Target: MD-2-related lipid-recognition domain-containing protein from Oppiidae.

Target sequence: MYRLMCLAVLVAFVSAKGLPYKDCAHHEVTDFEITGCTTNPCTLHKGSNITVTVEFVANQDSATAELDLIAKIGELELPIPAPDKNACHFMKCPLKKGETHKLVYPATIPAAAPTIEADVTAKLKGEHGDLVCGTVHGDIQD

Starting nanobody, numbered sequentially along the chain: QVQLQESGGGLVQPGGSLRLSCAASGTDSPPIVMGWYRQAPGKERELVASIIDGWLTHYAESVEGRFTISRDNVKNTLYLQMNSLKPEDTAMYYCRDFIRGSWGQGTQVTVSS

The two are predicted to dock like this:
């Protein structure tokens, strides 16, 4: 009887609906979508408009939510400037611990972006620490 | 394996300027994710500036506003324009290709009265 395997499968199934991603927090995300993406790695096209949708269970009460983006390309890690770091402009704040919240973030892939692959880590930070953390491997193409 | 060759270092007075160059060769695909590191005597090598060509640059706080990283796609050459140089900028400067993990041999910058 594979009791450990059943538990491991149940823990591994905390992956959200939608686009697969690597969790770097505590599996708060329940649904994750990016326009034009069905797989990870995710192929995106220069100059296209996308919408990133994240549904998650708040792990804290927080009046604020700040978006941080970090790219890793080979050994280089650097912040990506988000157009608007205030995530409360794209979801209802304040956040209440235990409630489900939905972030809907419109973005444009820069036309000037090079053809490149990167791991992009997105963190949403509340007053008491990370609200969500996830990594997707992005592939920017023409 | 890409070959990287730095040049343009030298002795300069405080407040002066230098432009470092890093020529890349030995590859069919030009390196587009690159940076400049520096290492002062007795210190660890530190990232000074980085570029993702055509998109994004980033600078260490100690050089922001004084240094400018850029790249010439035709010459396959990375540049570091260093203005308002200070004695604490004295170091061996290295370029790096982040994708291939390659380093140049370095060029010395000395800022002294």
């Amino acid at each position: 009887m594979y009791r450990l395997m059943c538990l491991a499968v149940l823990v591994a199934f905390v992956s959200a609906k939608g686009l697969p991603y690597k969790d770097c927090a505590h599996h708060e995300v329940t649904d994750f979508e990016i326009t034009g993406c069905t797989t990870n790695p995710c192929t995106l096209h220069k100059g296209s408009n996308i919408t990133v949708t994240v549904e998650f269970v708040a792990n804290q009460d927080s009046a604020t939510a700040e978006l941080d983006l970090i790219a890793k390309i080979g050994e280089l890690e650097l912040p990506i400037p988000a157009p608007d770091k205030n995530a409360c402009h794209f979801m209802k704040c304040p956040l209440k611990k235990g409630e489900t919240h939905k972030l809907v973030y419109p973005a444009t892939i820069p036309a000037a972006a090079p053809t490149i692959e990167a791991d992009v880590t997105a963190k949403l930070k509340g007053e008491h620490g990370d609200l969500v953390c996830g990594t997707v491997h992005g592939d920017i193409q023409d | 394996q890409v070959q990287l060759q730095e040049s343009g270092g030298g002795l300069v007075q405080p407040g002066g300027s230098l432009r470092l160059s890093c020529a890349a060769s030995g590859t069919d695909s030009p390196p587009i994710v690159m940076g400049w590191y520096r290492q002062a005597p007795g210190k660890e090598r530190e990232l000074v500036a980085s570029i993702i060509d055509g998109w994004l640059t980033h600078y260490a706080e100690s050089v922001e506003g004084r240094f400018t990283i850029s790249r010439d796609n035709v010459k396959n050459t990375l540049y570091l324009q260093m203005n308002s140089l200070k004695p604490e900028d004295t170091a061996m400067y290295y370029c790096r290709d982040f994708i291939r993990g390659s380093w140049g041999q370095g060029t010395q910058v000395t800022v002294s009265s």

All structures and binding effects here are computed predictions, not measurements.

## Trial 1: V33I and S50W

Problem: Should I prioritize V33I with S50W when choosing which binders to make?

Solution: No; predicted binding falls sharply. In the starting binder, Val33 in CDR1 meets target Ile73, and Ser50 in CDR2 meets target Leu76. The variant cannot be placed reliably on the target. Both side chains grow, so crowding is plausible, though neither mutation is isolated. The starting design remains the parent, the best design so far.

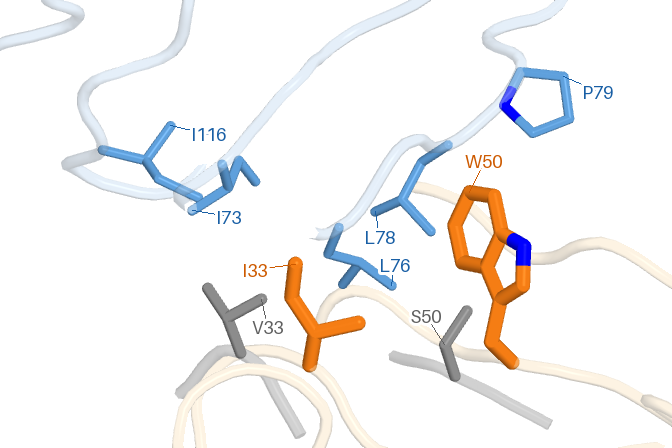
V33I and S50W, with old side chains in gray, new ones in orange, and target Ile73, Leu76, Leu78, Pro79 and Ile116 in blue. These views use one predicted model apiece and draw its polar contacts as dashes; the text goes by what most predictions agree on, which may be fewer bonds.

## Trial 2: D28I

Problem: True or false: relative to the parent, D28I would favor binding to the target.

Solution: True; predicted binding improves. Neither aspartate nor isoleucine at this CDR1 position touches the target consistently, but nearby binder Pro31 gains a contact with target Ile116. Replacing a charged side chain with a branched, nonpolar one may reposition the loop. D28I is carried forward.

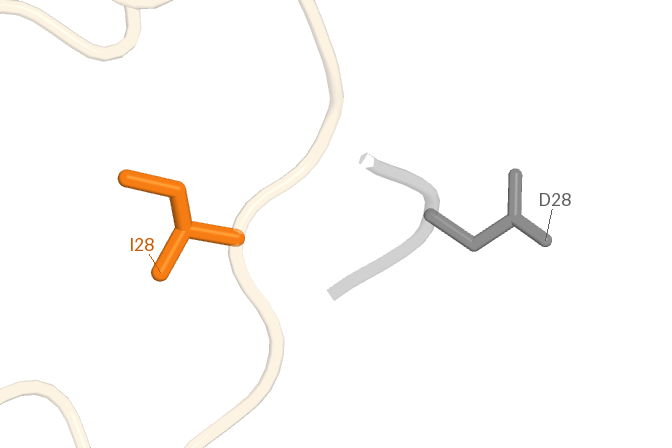
D28I, with the old binder overlaid on the new pose and no target residue near enough to draw.

## Trial 3: S50V and I99W

Problem: Is binding to the target diminished in the variant with S50V and I99W?

Solution: Yes, it is predicted to be greatly diminished. The parent's Ser50 rests against target Leu76, while Ile99 in CDR3 grazes target Ile73 and Ile116. No dependable binding arrangement emerges for the variant. Extra nonpolar bulk might seem suited to these neighbors, but it may not fit at one or both positions.

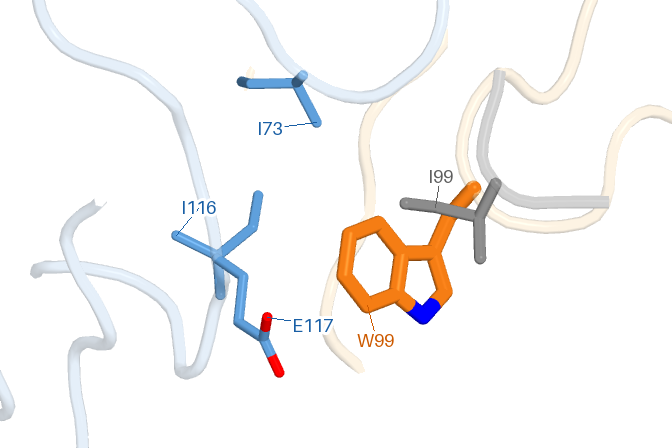
I99W beside target Ile73, Ile116 and Glu117.

## Trial 4: F98L

Problem: Can F98L be regarded as beneficial for engagement of the target?

Solution: No, it is predicted to be detrimental. Binder Phe98 in CDR3 lies against target Leu76. Leucine keeps that contact and adds both packing and a backbone-to-backbone hydrogen bond with target Glu75, against which binder Arg96 now also packs. In CDR2, however, Ile52 loses target Leu78 and Leu56 loses target Pro81. The smaller side chain may draw CDR3 closer at CDR2's expense.

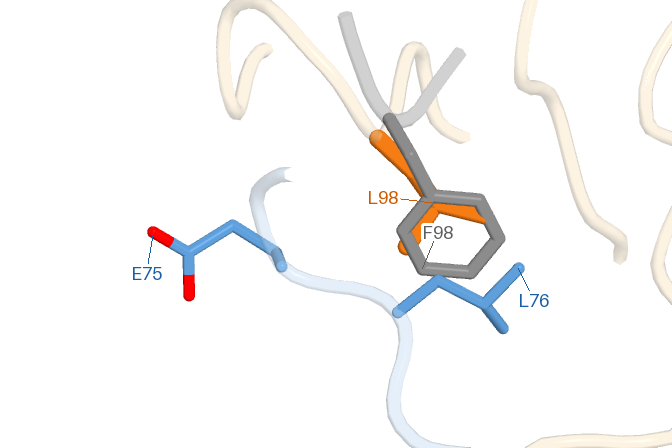
F98L beside target Glu75 and Leu76.

## Trial 5: I52V and F98Y

Problem: Is I52V with F98Y likely to be harmful to binding?

Solution: No, the pair is predicted to be beneficial. Shortening Ile52 to valine in CDR2 preserves contact with target Pro114 but gives up Leu78. Binder Tyr98 retains an aromatic ring against target Leu76, adds a hydroxyl and also touches Glu75. This trial alone cannot divide the credit. Both mutations join D28I in the parent.

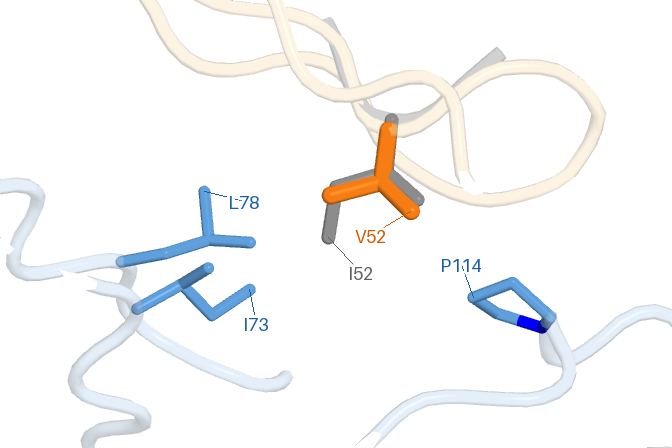
I52V with target Ile73, Leu78 and Pro114.

## Trial 6: S50Y

Problem: Should I prioritize S50Y when choosing which binders to make?

Solution: No; computed binding drops steeply. Binder Ser50 sits against target Leu76, whereas the tyrosine variant has no trustworthy placement. This single mutation is enough to upset the model, suggesting that the space serine occupies cannot take a large ring.

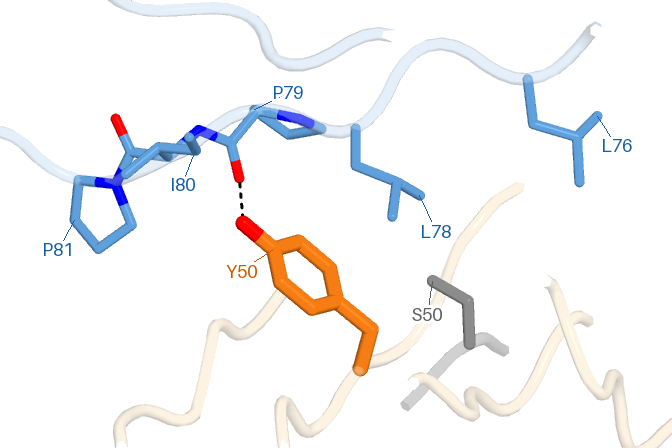
S50Y with target Leu76, Leu78, Pro79, Ile80 and Pro81.

## Trial 7: Y98R and I99T

Problem: True or false: relative to the parent, Y98R with I99T would favor binding.

Solution: False; the pair is predicted to strongly disfavor it. Binder Tyr98 contacts target Glu75 and Leu76, and binder Ile99 brushes target Ile73 and Ile116. Arginine could in principle pair with Glu75, but no convincing complex emerges. Losing the ring while making both positions more polar may suit this largely nonpolar surface poorly.

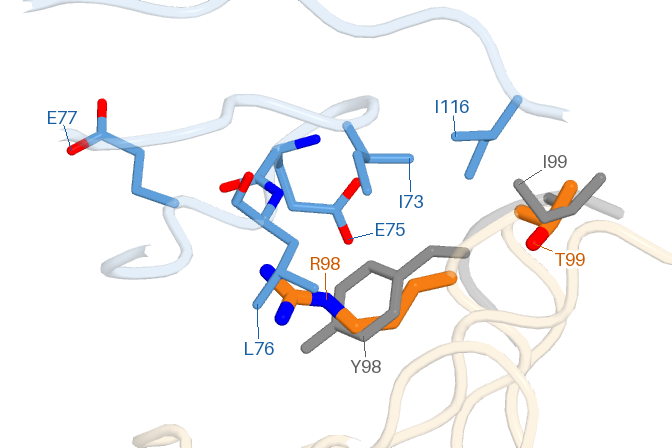
Y98R and I99T overlaid on the parent's pose, with target Ile73, Glu75, Leu76, Glu77 and Ile116.

## Trial 8: R96Y and Y98L

Problem: Is binding diminished in the variant with R96Y and Y98L?

Solution: Yes, modelled binding is much weaker. The parent's Arg96 forms a salt bridge with target Glu75, which its Tyr98 also touches along with Leu76. The variant's position on the target is uncertain. Neutral tyrosine cannot replace arginine's charge, and leucine at 98 is already unfavorable in trial 4, so both mutations may contribute.

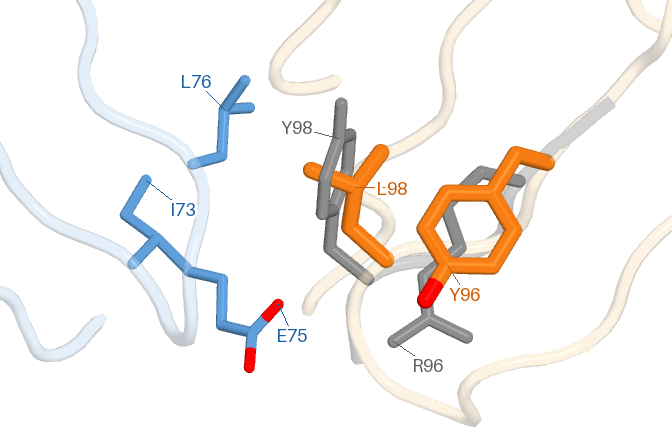
R96Y and Y98L near target Ile73, Glu75 and Leu76.

## Trial 9: Y98F

Problem: Can Y98F be regarded as beneficial for engagement of the target?

Solution: No, it is predicted to make little difference. Phenylalanine touches target Glu75 and Leu76 just as tyrosine does, so the hydroxyl appears dispensable. This points to I52V as the likelier source of the gain in trial 5. The parent keeps Tyr98.

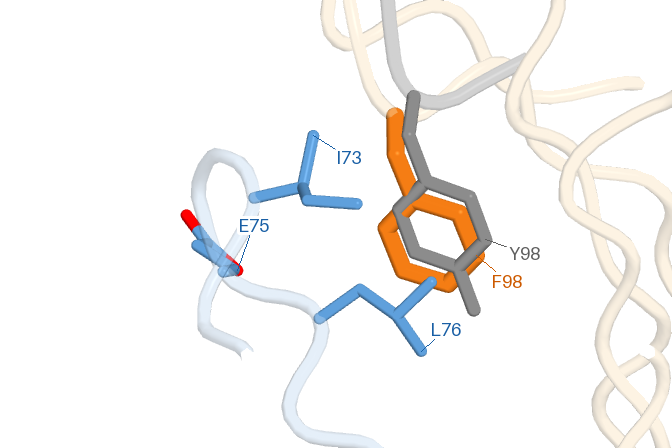
Y98F near target Ile73, Glu75 and Leu76.

## Trial 10: S50N

Problem: Is S50N likely to be harmful to binding?

Solution: Yes, it is predicted to be very harmful. With asparagine replacing the binder's serine beside target Leu76, the complex no longer has a well-defined arrangement. Asparagine is also polar and only modestly larger, which suggests a tight size limit here.

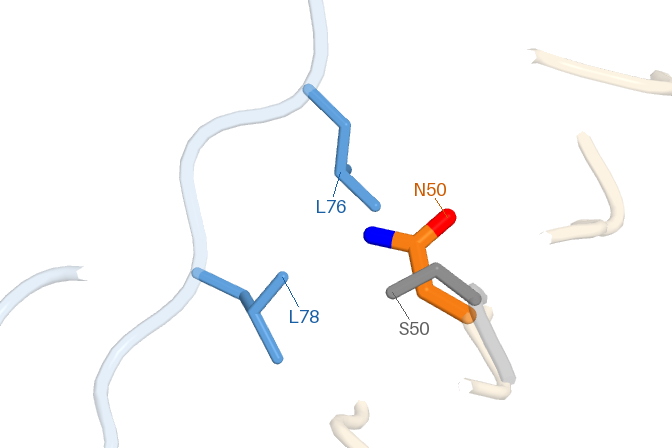
S50N beside target Leu76 and Leu78.

## Trial 11: V33L

Problem: Should I prioritize V33L when choosing which binders to make?

Solution: No; predicted binding falls. Binder Val33 touches target Ile73, and leucine reaches Leu76 and Ile116 as well. Meanwhile, binder Ser50 loses its contact with Leu76. The longer side chain may prop the surfaces apart, so additional contacts need not mean a better fit.

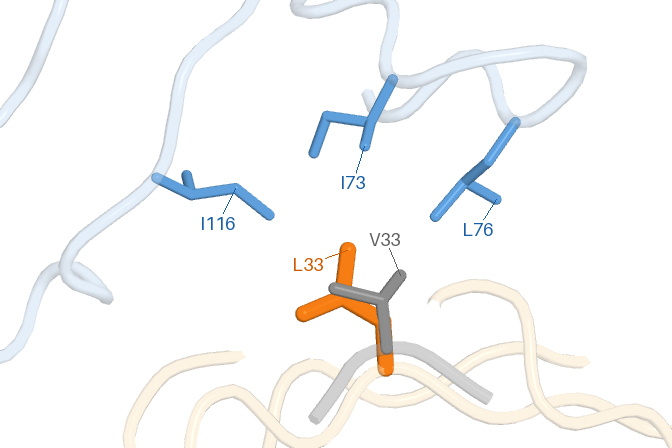
V33L with target Ile73, Leu76 and Ile116.

## Trial 12: V33R and Y98M

Problem: True or false: relative to the parent, V33R with Y98M would favor binding.

Solution: False; binding is expected to suffer badly. The parent sets Val33 against target Ile73 and Tyr98 against target Glu75 and Leu76, but the variant's contacts cannot be assigned with confidence. A long, charged arginine beside Ile73, a flexible methionine in place of a ring, or both could be responsible.

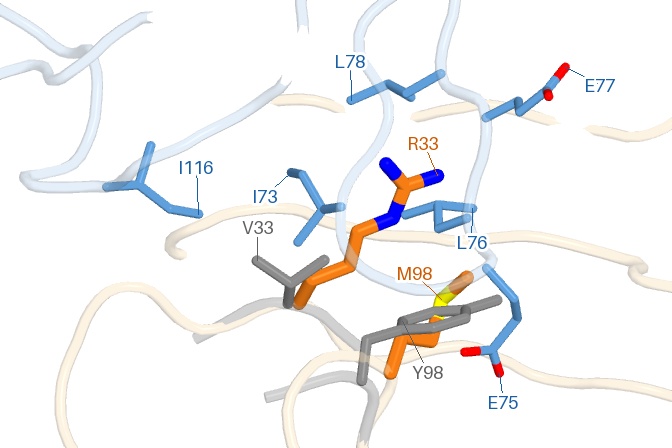
V33R and Y98M overlaid on the parent's pose, with target residues including Ile73, Glu75 and Leu76.

## Trial 13: S50E and I99V

Problem: Is binding diminished in the variant with S50E and I99V?

Solution: Yes, severely, according to the prediction. Binder Ser50 adjoins target Leu76, and binder Ile99 only skims target Ile73 and Ile116. The variant yields no reliable complex. A larger, charged glutamate beside leucine is the more obvious suspect, although trimming position 99 may also matter.

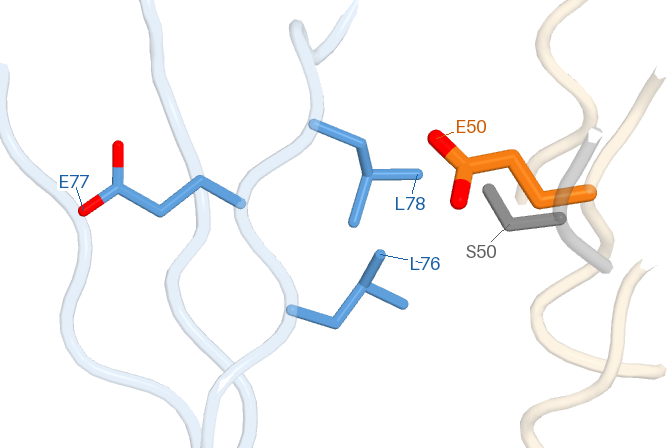
S50E near target Leu76, Glu77 and Leu78.

## Trial 14: L56F and Y98L

Problem: Can L56F with Y98L be regarded as beneficial for engagement of the target?

Solution: No, the pair is predicted to be highly detrimental. The parent's Leu56 lies against target Leu78 and Pro81, and its Tyr98 against target Glu75 and Leu76. How the variant would sit is unresolved. Adding a ring in CDR2 while removing one in CDR3 may disturb the fit of both loops.

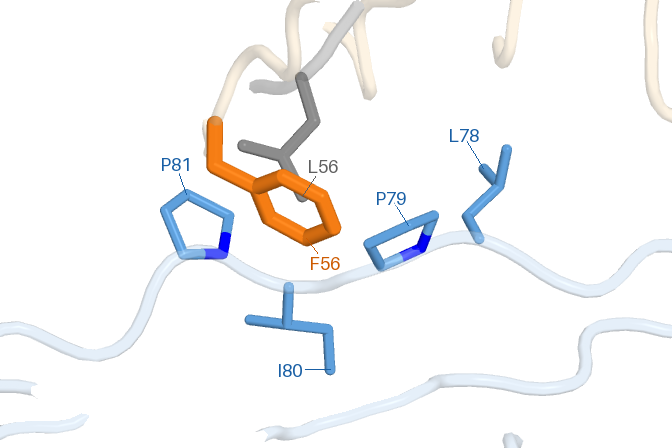
L56F beside target Leu78, Pro79, Ile80 and Pro81.

## Trial 15: I28D

Problem: Is I28D likely to be harmful to binding?

Solution: Yes, it is predicted to be harmful. Binder position 28 again makes no consistent target contact with either side chain. Yet binder Pro31, Val52 and Trp55 lose target Ile116, Pro114 and Pro110, respectively, while binder Val52 and Leu56 gain target Ile73 and Ile80. This reversal of trial 2 supports an indirect role for Ile28 in seating the binder.

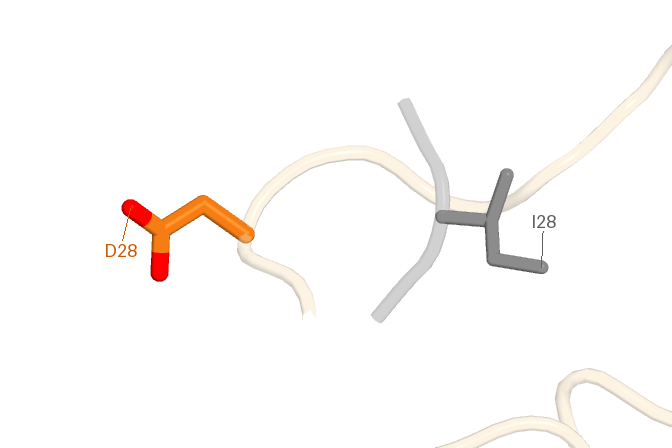
I28D, with the old binder overlaid on the new pose and no target residue near enough to draw.

## Trial 16: W55F and H58D

Problem: Should I prioritize W55F with H58D when choosing which binders to make?

Solution: Yes; predicted binding rises. In CDR2, Phe55 gives up tryptophan's contact with target Ile80 but still covers Pro110, Ala112, Ala113 and Pro114, a nonpolar loop suited to a flat ring. Binder Asp58 touches target Leu78 and Pro79, as histidine does. These contacts do not explain the gain or show which mutation supplies it. Both are carried forward.

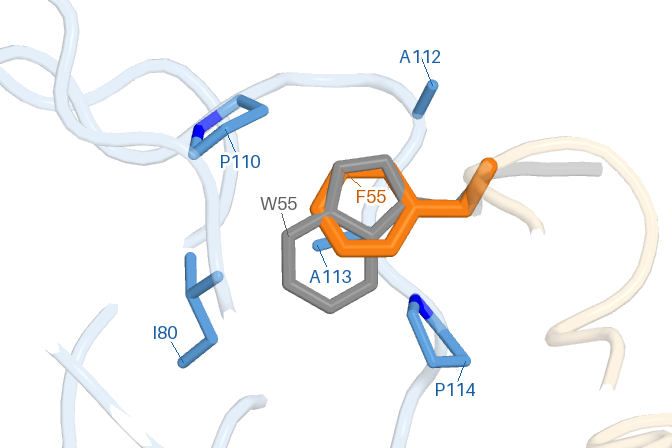
W55F with target Ile80, Pro110, Ala112, Ala113 and Pro114.

## Trial 17: S50V and F55I

Problem: True or false: relative to the parent, S50V with F55I would favor binding.

Solution: False; computed binding is far weaker. The mutations put a branched side chain where binder Ser50 meets target Leu76 and remove the ring covering the target loop from Pro110 to Pro114. No credible placement results. Either change could hurt, so this does not establish that position 55 must be aromatic.

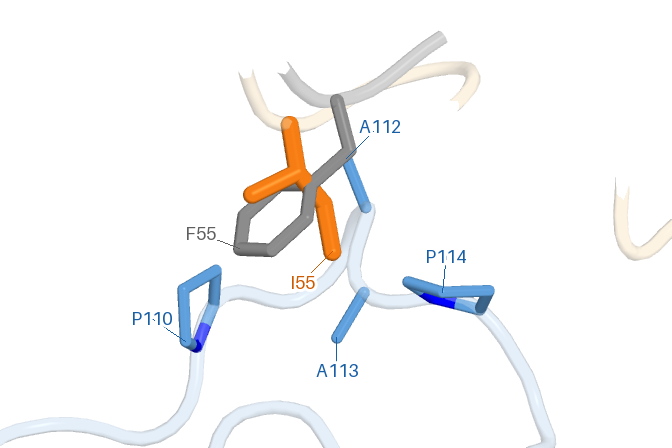
F55I with target Pro110, Ala112, Ala113 and Pro114.

## Trial 18: S50P and I99V

Problem: Is binding diminished in the variant with S50P and I99V?

Solution: Yes, it is predicted to be greatly diminished. Binder Pro50 keeps serine's contact with target Leu76, but Val99 loses isoleucine's light touch on target Ile73 and Ile116. Binder Asp53 gains target Pro114, while binder Phe55 and Asp58 lose target Pro110 and Leu78, respectively. Proline restricts the backbone and lacks an amide hydrogen, so it may distort CDR2, though its effect is not isolated. The parent stands.

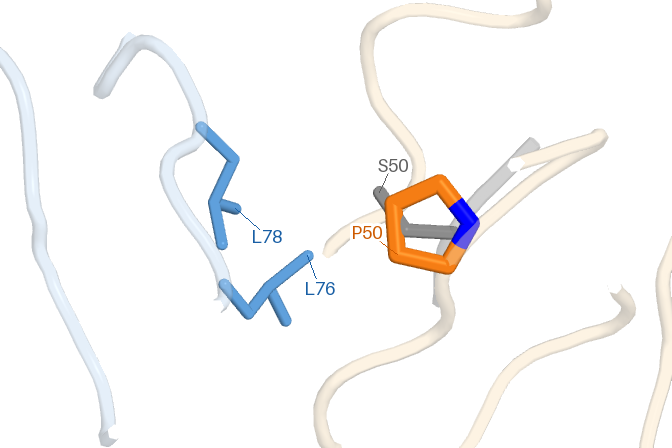
S50P beside target Leu76 and Leu78.

## What the predictions favor

The best design carries D28I, I52V, W55F, H58D and F98Y. It is predicted to bind far better than the starting nanobody, and its interface is modelled with confidence.

Final sequence: QVQLQESGGGLVQPGGSLRLSCAASGTISPPIVMGWYRQAPGKERELVASIVDGFLTDYAESVEGRFTISRDNVKNTLYLQMNSLKPEDTAMYYCRDYIRGSWGQGTQVTVSS

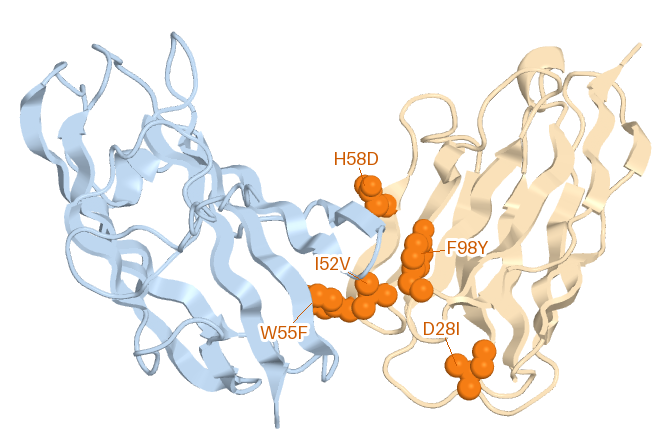
The final complex, with the target in pale blue, the binder in pale orange and side chains that differ from the start as orange spheres.

The predictions favor a close, mostly nonpolar fit. Compact binder Val33 and Val52 meet target Ile73 and Pro114, respectively, and binder Phe55 covers the target's proline- and alanine-rich loop. Binder Leu56 and Asp58 lie against target Leu78, with Asp58 also reaching Pro79; Phe55 and Asp58 are supported only as a pair. In CDR3, positively charged Arg96 pairs with target Glu75, and either tyrosine or phenylalanine at 98 suits target Glu75 and Leu76. Isoleucine is favored over aspartate at binder position 28, apparently by helping Pro31 reach target Ile116.

Above all, the predictions favor keeping the binder's small Ser50 against target Leu76, since every variant replacing it, alone or in a pair, fares far worse. They also argue against leucine at binder position 33 or 98, and against the tested pairs that put charge at 33 or 98, remove it from 96, enlarge 56 or replace Ile99.